# Nanobody variants against a DUF3244 domain-containing protein

The target is a DUF3244 domain-containing protein from Acanthoscelides obtectus, possibly a single domain of it.

Target sequence: MDLNKINEIAATGHTSKPKKNLYELPLNQYQTVFSLRIVQGRFGQVPLVELQNFIVFLPGRATEVIIENLENFTPGRYAIAYTGSEASSFEDNQVHHFKLKDLHE

Starting binder, a 122-residue nanobody: QLQLVESGGGLVQAGGSLRLSCTASGFTLIMGWFRQGPGKEREFVASIIVNVGKTYYADSVKGRFTISRDNAKNTLYLQMNSLKSEDTAVYYCATATELRPGLGPEENYDYWGKGTRVTVSS

Computed backbone of the complex, before any changes:
Amino acid sequence: MDLNKINEIAATGHTSKPKKNLYELPLNQYQTVFSLRIVQGRFGQVPLVELQNFIVFLPGRATEVIIENLENFTPGRYAIAYTGSEASSFEDNQVHHFKLKDLHE
Amino acid sequence: QLQLVESGGGLVQAGGSLRLSCTASGFTLIMGWFRQGPGKEREFVASIIVNVGKTYYADSVKGRFTISRDNAKNTLYLQMNSLKSEDTAVYYCATATELRPGLGPEENYDYWGKGTRVTVSS
């Protein structure tokens, strides 16, 4: 068990939510974001979002842009969708994409 | 156990300058300064997000205070210029290992120093 996961569970009132990978979310289906934070992952700082039933780590490449906009985040105002992937030339990895939208727009 | 040690407080005349320092003993994502004046609630002064260097200031100190960080020494600084008697307070260094929305609320910071006293005489 990862100590970061244990500490996340201990720190929140919703710590029982299981982790889901971004690419396991339904394609192009928006889900409300109830919390957003930046945490220390194994390979650097990464965004962590809380959805209705899952927590999801976002790609590390999004960390800096999310940090620059974090002060504008409001729980429940935004939704996220997984929007697919494309092949990366690096180690045959897939690059996974997502989109955020403002539910008030 | 992350520890924060502030230094640099003291007595200074109005219009003067003072530089505060805070050394962290471990990993930090955000570091900030808060202050508590006599008979007042503790209030946000300034913060910096460690990796990207983005800074935030309370309106009351903008243009007079500058927050900065030496990443190699894991040390936070607050350069305070044009000091006023209303700046008299105990200044606290604070940090978190997670970055949450809202940089002013005290509840978003997990670790606190013991504070360093700044007195601005008129």

Numbering is sequential along each chain and follows no antibody scheme. The target site comprises strand residues Leu36 to Gln40 and Gln45, helical residues Glu64, Ile67, Glu68, Leu70 and Glu71, and loop residue Phe73.

All structures and binding outcomes here are computed predictions, untested by experiment. Each candidate is made from the baseline, the best design so far, and compared with it.

## 1. L99V

With L99V, the binder is predicted to bind less avidly. Binder Leu99 forms a backbone-to-backbone hydrogen bond with target Ile38 and nestles against Ile38, Ile67 and Leu70. The shorter valine may fill this hydrophobic patch less well in the starting sequence, but there is no reliable pose to confirm that. The baseline stands.

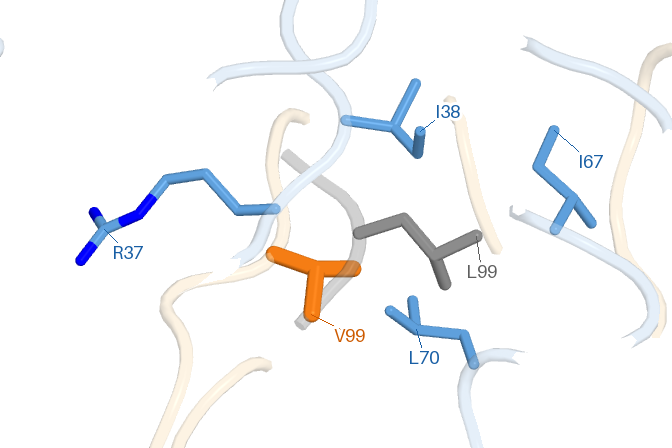
L99V laid onto the earlier design's pose, with the old side chain gray, the new one orange, and target Arg37, Ile38, Ile67 and Leu70 blue. Only one of the repeated predictions is pictured each time, with dashes for its possible hydrogen bonds; only those that persist from model to model count as bonds in the text.

## 2. N51D and R100T

Together, N51D and R100T push predicted binding sharply downward. In the baseline, binder Asn51 hydrogen-bonds to target Gln45, while binder Arg100 lies near the similarly charged target Arg37. Threonine would remove that repulsion, yet the candidate cannot be placed with confidence. Neither replacement can be blamed individually, and both are dropped.

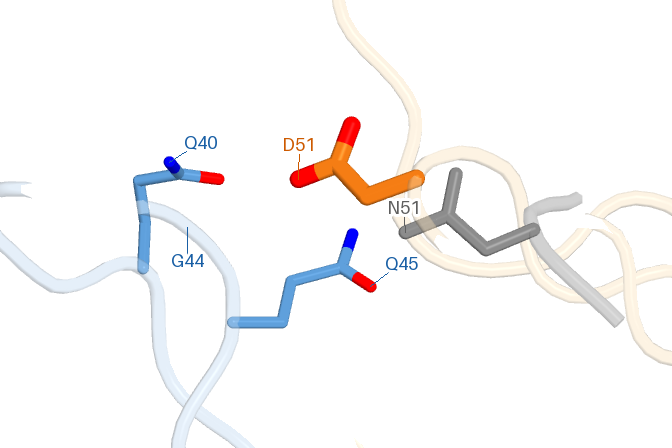
N51D with target Gln40, Gly44 and Gln45.

## 3. L99V and L103I

The L99V and L103I pair boosts predicted affinity. Binder Val99 keeps the backbone bond to target Ile38 and touches Ile38 and Leu70, giving up Ile67. The hydrogen bond to target Gln45 passes from binder Asn51 to the Val50 backbone, binder Pro101 reaches target Leu36, and the close approach of binder Arg100 to target Arg37 eases.

Since L99V alone fares worse, Ile103 makes the difference here. Neither residue at 103 has a steady target contact, so it may act through loop shape. This candidate becomes the baseline.

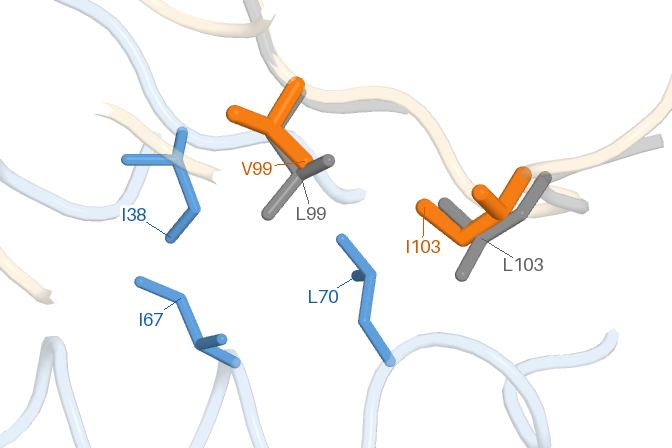
L99V and L103I with target Ile38, Ile67 and Leu70.

## 4. V52I and R100L

Modelled binding under V52I and R100L is severely impaired. Binder Val52 rests on target Glu64 and Ile67, while binder Arg100 only grazes Arg37 and Leu70. Isoleucine might crowd the helix, or leucine might disturb its own loop, but no dependable pose emerges and the effects cannot be separated. Neither is kept.

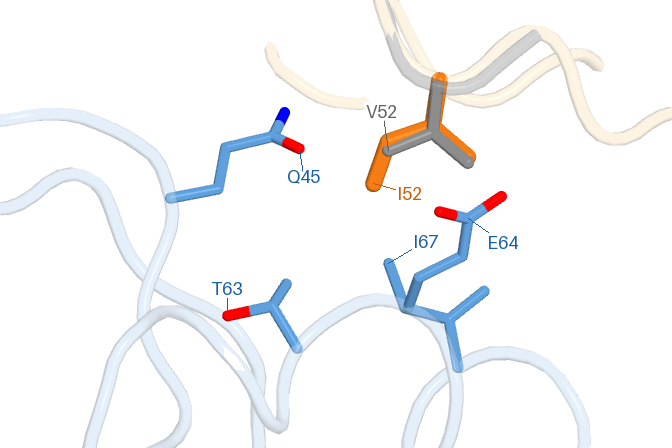
V52I with target Gln45, Thr63, Glu64 and Ile67.

## 5. I49D

I49D makes for a much worse predicted binder. Binder Ile49 lies against target Ile67, and the aspartate version has no trustworthy placement. A likely reason is the cost of putting a charge on a hydrophobic spot within an acidic helix. Ile49 stays.

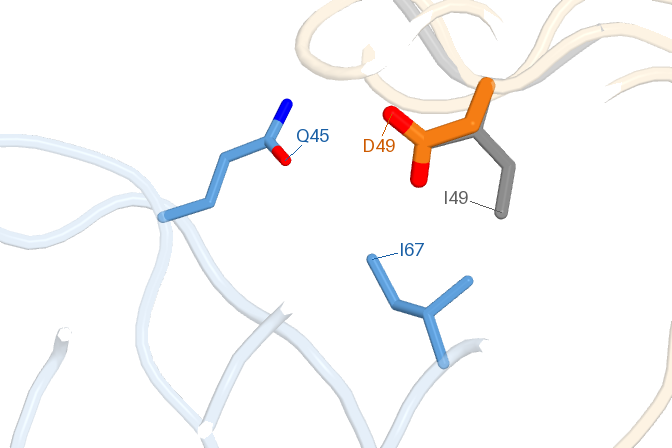
I49D laid onto the earlier design's pose, with target Gln45 and Ile67.

## 6. F27L

F27L leaves the binder's modelled hold on the target tighter. Binder residue 27 leans on target Gln40 both as phenylalanine and as leucine. The smaller side chain may fit more comfortably, though the unchanged contact does not explain the gain. Leu27 joins the baseline.

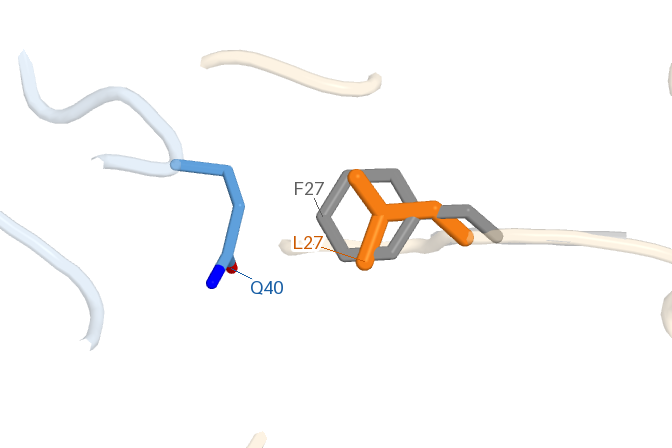
F27L with target Gln40.

## 7. V99K

With V99K, the binder is expected to bind far less avidly. Binder Val99 pairs its backbone with target Ile38 and sets its side chain against Ile38 and Leu70. Lysine yields no credible complex, plausibly because its charged tip would have to shed water to enter this nonpolar patch. Val99 stays.

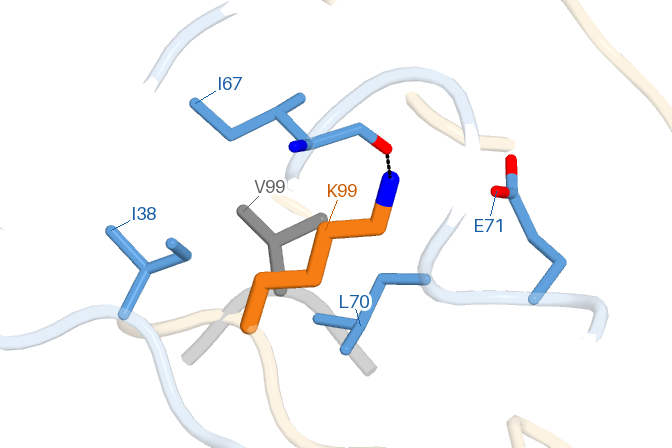
V99K with target Ile38, Ile67, Leu70 and Glu71.

## 8. R100K and P101Y

R100K with P101Y drives computed binding steeply downward. Binder Arg100 merely brushes the target, whereas Pro101 fits against target Leu36, Leu70 and Phe73. Lysine conserves the charge, while tyrosine adds bulk and releases proline's backbone constraint. The latter looks more disruptive, but the pose is uncertain and neither change is isolated. Both are discarded.

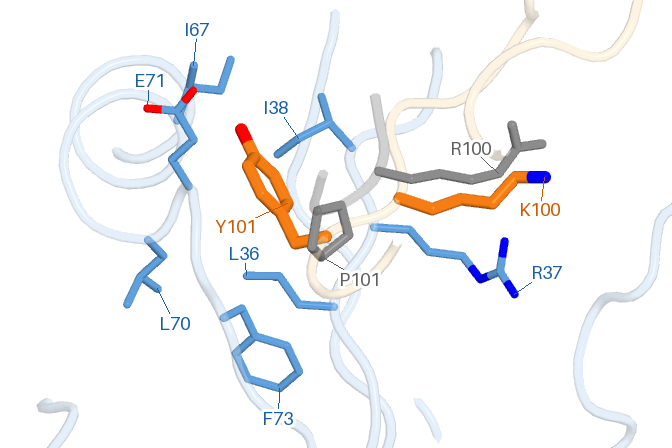
R100K and P101Y with target residues including Leu36, Arg37, Leu70 and Phe73.

## 9. V99L

The V99L replacement compromises predicted affinity. Binder Leu99 keeps the Ile38 backbone bond and regains target Ile67. However, the bond to target Gln45 returns from binder Val50 to Asn51, binder Leu29 loses target Gln40, and binder Lys54 no longer rests on target Glu68.

Leucine is preferred in the starting sequence, so the best size seems to depend on context. With Ile103 and Leu27 present, its extra reach may shift the binder at the expense of other contacts. The baseline keeps Val99.

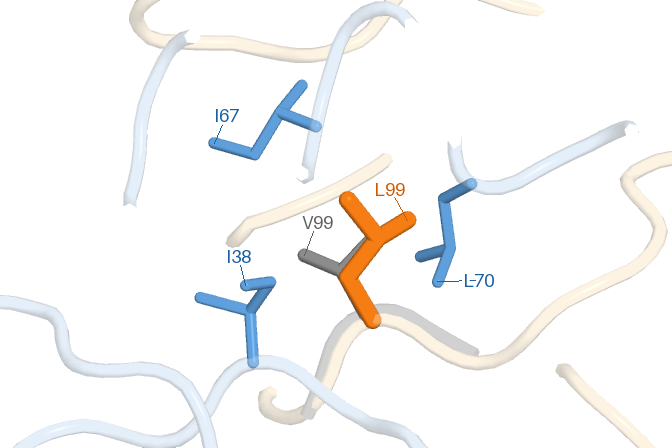
V99L with target Ile38, Ile67 and Leu70.

## 10. L29Q

Predicted binding under L29Q is greatly impaired. Binder Leu29 covers target Val39, Gln40 and Gln45. Glutamine hydrogen-bonds to Gln40 and Gln45 but stays closely packed only with Gln40. The new bonds, which compete with water, apparently do not repay the lost nonpolar coverage. Leu29 stays.

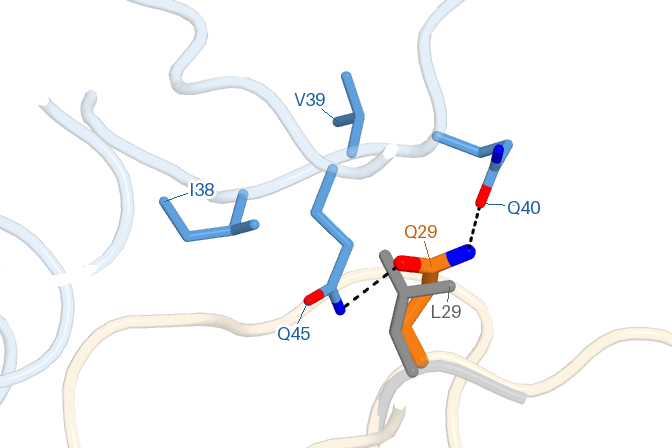
L29Q with target Ile38, Val39, Gln40 and Gln45.

## 11. R100I and P101D

R100I and P101D make for a far worse binder in the model. The light contact of binder Arg100 and the hydrophobic contacts of Pro101 give way to an unresolved pose. Aspartate would be a poor partner for target Leu36, Leu70 and Phe73, although Ile100 may also contribute. The baseline is unchanged.

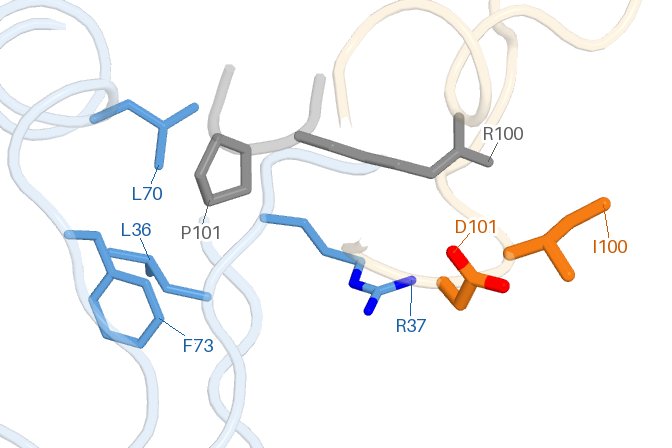
R100I and P101D laid onto the earlier design's pose, with target Leu36, Arg37, Leu70 and Phe73.

## 12. L29Y and P101F

L29Y and P101F leave the predicted hold much looser. Aromatic rings replace both binder Leu29, on the target strands, and binder Pro101, beside target Leu70 and Phe73. No convincing complex results. Phenylalanine preserves hydrophobicity, so poor shape at either position is a possible cause. Neither replacement carries forward.

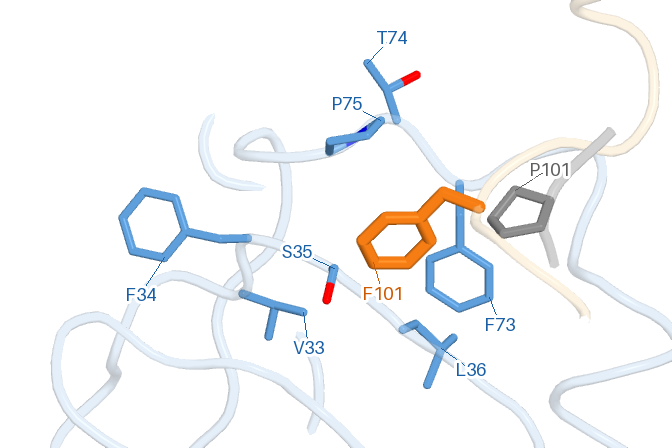
P101F with target residues including Phe34, Leu36, Phe73 and Pro75.

## 13. T97Y and E98W

With T97Y and E98W, the binder is predicted to bind much less avidly. Binder Thr97 has no lasting target contact, but Glu98 forms a salt bridge with target Arg37 and touches Val39. The pair removes that charge and adds two large rings, either of which could account for the lack of a reliable pose. Both are dropped.

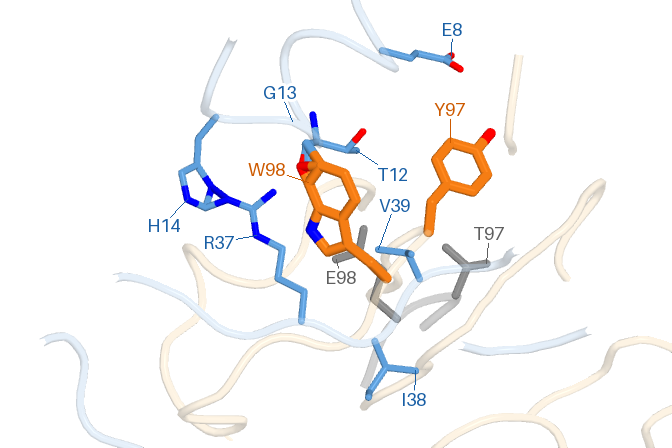
T97Y and E98W with target residues including His14, Arg37, Ile38 and Val39.

## 14. P105L

P105L pushes predicted binding strongly upward. Neither proline nor leucine at binder position 105 touches the target steadily. Elsewhere, binder Lys54 gains contact with target Ile67, binder Arg100 settles against target Arg37, and the binder Gly102 backbone hydrogen-bonds to target Glu71. Removing proline's constraint may let the loop seat itself better. This candidate becomes the baseline.

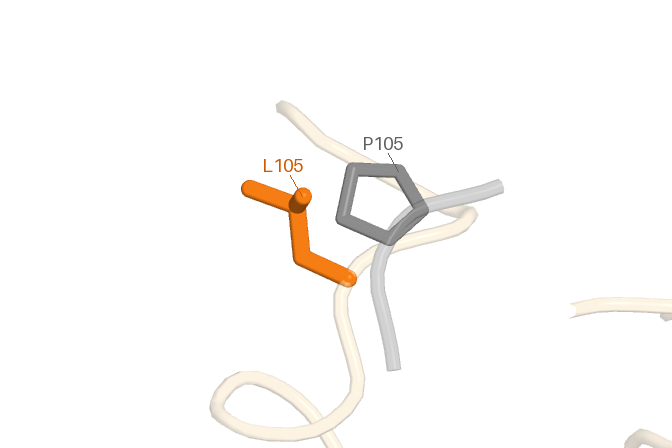
P105L, with no target residue close enough to be drawn.

## 15. G102A

The G102A replacement lowers computed affinity. Binder Gly102 bonds through its backbone to target Glu71, whereas alanine makes no steady contact. Neighbouring binder Ile103 also loses its own backbone bond and packing with Glu71. Glycine probably permits a turn that presents both backbone groups to the glutamate, and it is retained.

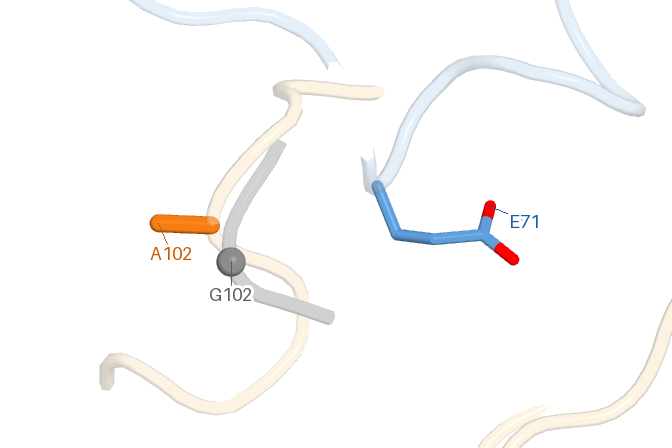
G102A with target Glu71.

## 16. R100Y and P101I

Modelled binding under R100Y and P101I is heavily impaired. In the baseline, binder Arg100 lies against target Arg37 despite their like charges, and binder Pro101 meets target Leu70 and Phe73. The candidate has no well-defined pose. The replacements may distort the loop, but their shares are unknown, and neither is kept.

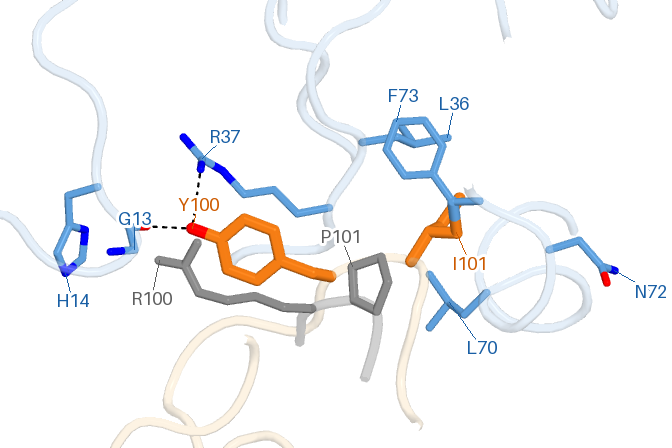
R100Y and P101I with target residues including Leu36, Arg37, Leu70 and Phe73.

## 17. L29Y

L29Y makes for a much poorer predicted binder. Where binder Leu29 spans target Val39, Gln40 and Gln45, tyrosine retains only Gln40. Binder Leu27 also loses Gln40, and binder Val50 loses its backbone bond to Gln45. The ring seems too bulky to fit without displacing its neighbours. Leu29 stays.

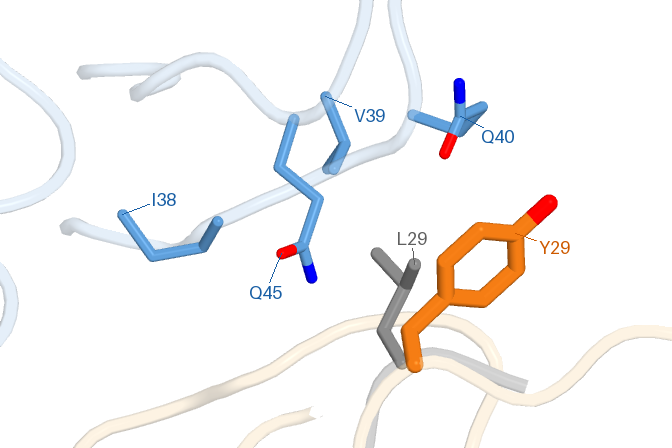
L29Y with target Ile38, Val39, Gln40 and Gln45.

## 18. I49R

I49R leaves the computed hold far looser. Like isoleucine, binder Arg49 touches target Ile67, and it adds a hydrogen bond to Gln45 and a salt bridge with Glu64. Yet binder Val52 and Lys54 come off Ile67, and binder Gly102 loses its bond to target Glu71. Together with I49D, this suggests that the position suits a compact hydrophobic residue better than either charge. Ile49 stays.

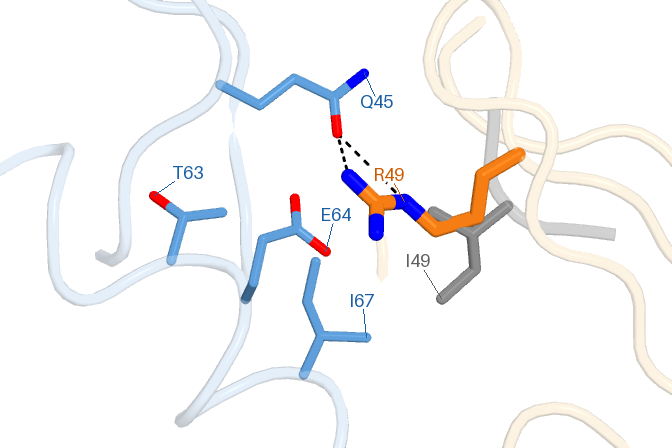
I49R with target Gln45, Thr63, Glu64 and Ile67.

## 19. E98Y

With E98Y, the binder is expected to bind less avidly. Binder Tyr98 still lies against target Arg37 but lacks glutamate's salt bridge to it and the contact with target Val39. Packing alone appears not to make up for these losses. Glu98 stays.

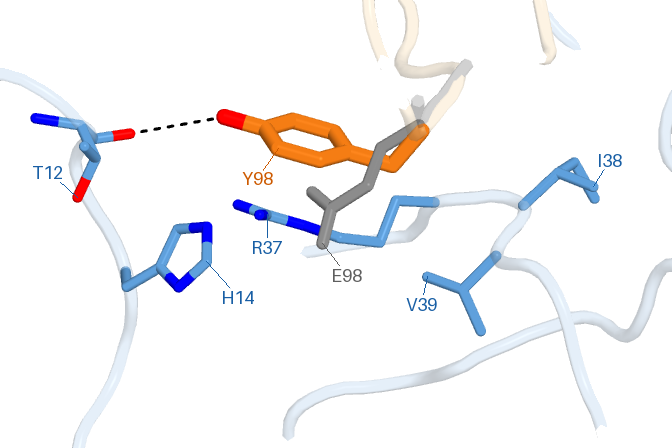
E98Y with target Thr12, His14, Arg37, Ile38 and Val39.

## The best design and what the target wants

The best design is candidate 14, which carries F27L, L99V, L103I and P105L and is predicted to bind far better than the start.

Final sequence: QLQLVESGGGLVQAGGSLRLSCTASGLTLIMGWFRQGPGKEREFVASIIVNVGKTYYADSVKGRFTISRDNAKNTLYLQMNSLKSEDTAVYYCATATEVRPGIGLEENYDYWGKGTRVTVSS

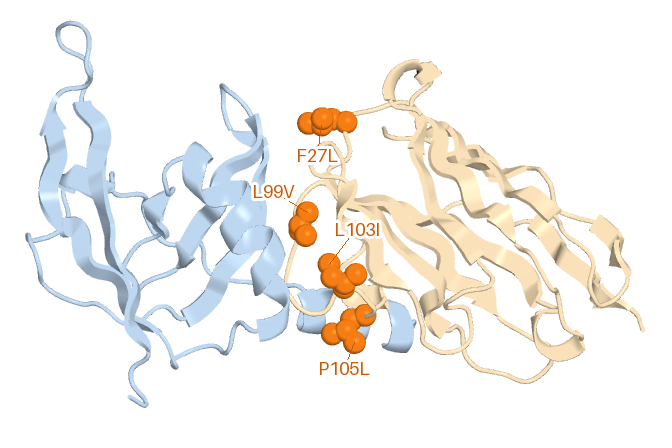
The whole final complex, with the target pale blue, the binder pale orange and the side chains that differ from the start as orange spheres.

Along the target strands, the predictions favor moderately sized aliphatic binder residues: Leu27 on Gln40, Leu29 across Val39, Gln40 and Gln45, and residue 99 paired backbone-to-backbone with Ile38. Valine is preferred at 99 when Ile103 accompanies it. Binder Glu98 supplies the opposite charge for target Arg37, and the Val50 backbone engages target Gln45.

On the helical side, they favor binder Ile49, Val52 and Lys54 around target Ile67, with Lys54 also forming a salt bridge to Glu68. Binder Pro101 covers target Leu70 and Phe73, and the Gly102 and Ile103 backbones meet target Glu71. Leucine is favored over proline at binder position 105, probably through loop shape.

The predictions disfavor charge at binder positions 49 and 99, glutamine or tyrosine at 29, loss of the acid at 98, and even alanine at 102. Arg100 and Pro101 are safest retained, although they are only ever replaced as part of a pair. An added hydrogen bond or salt bridge is not favored here when it costs the surrounding packing.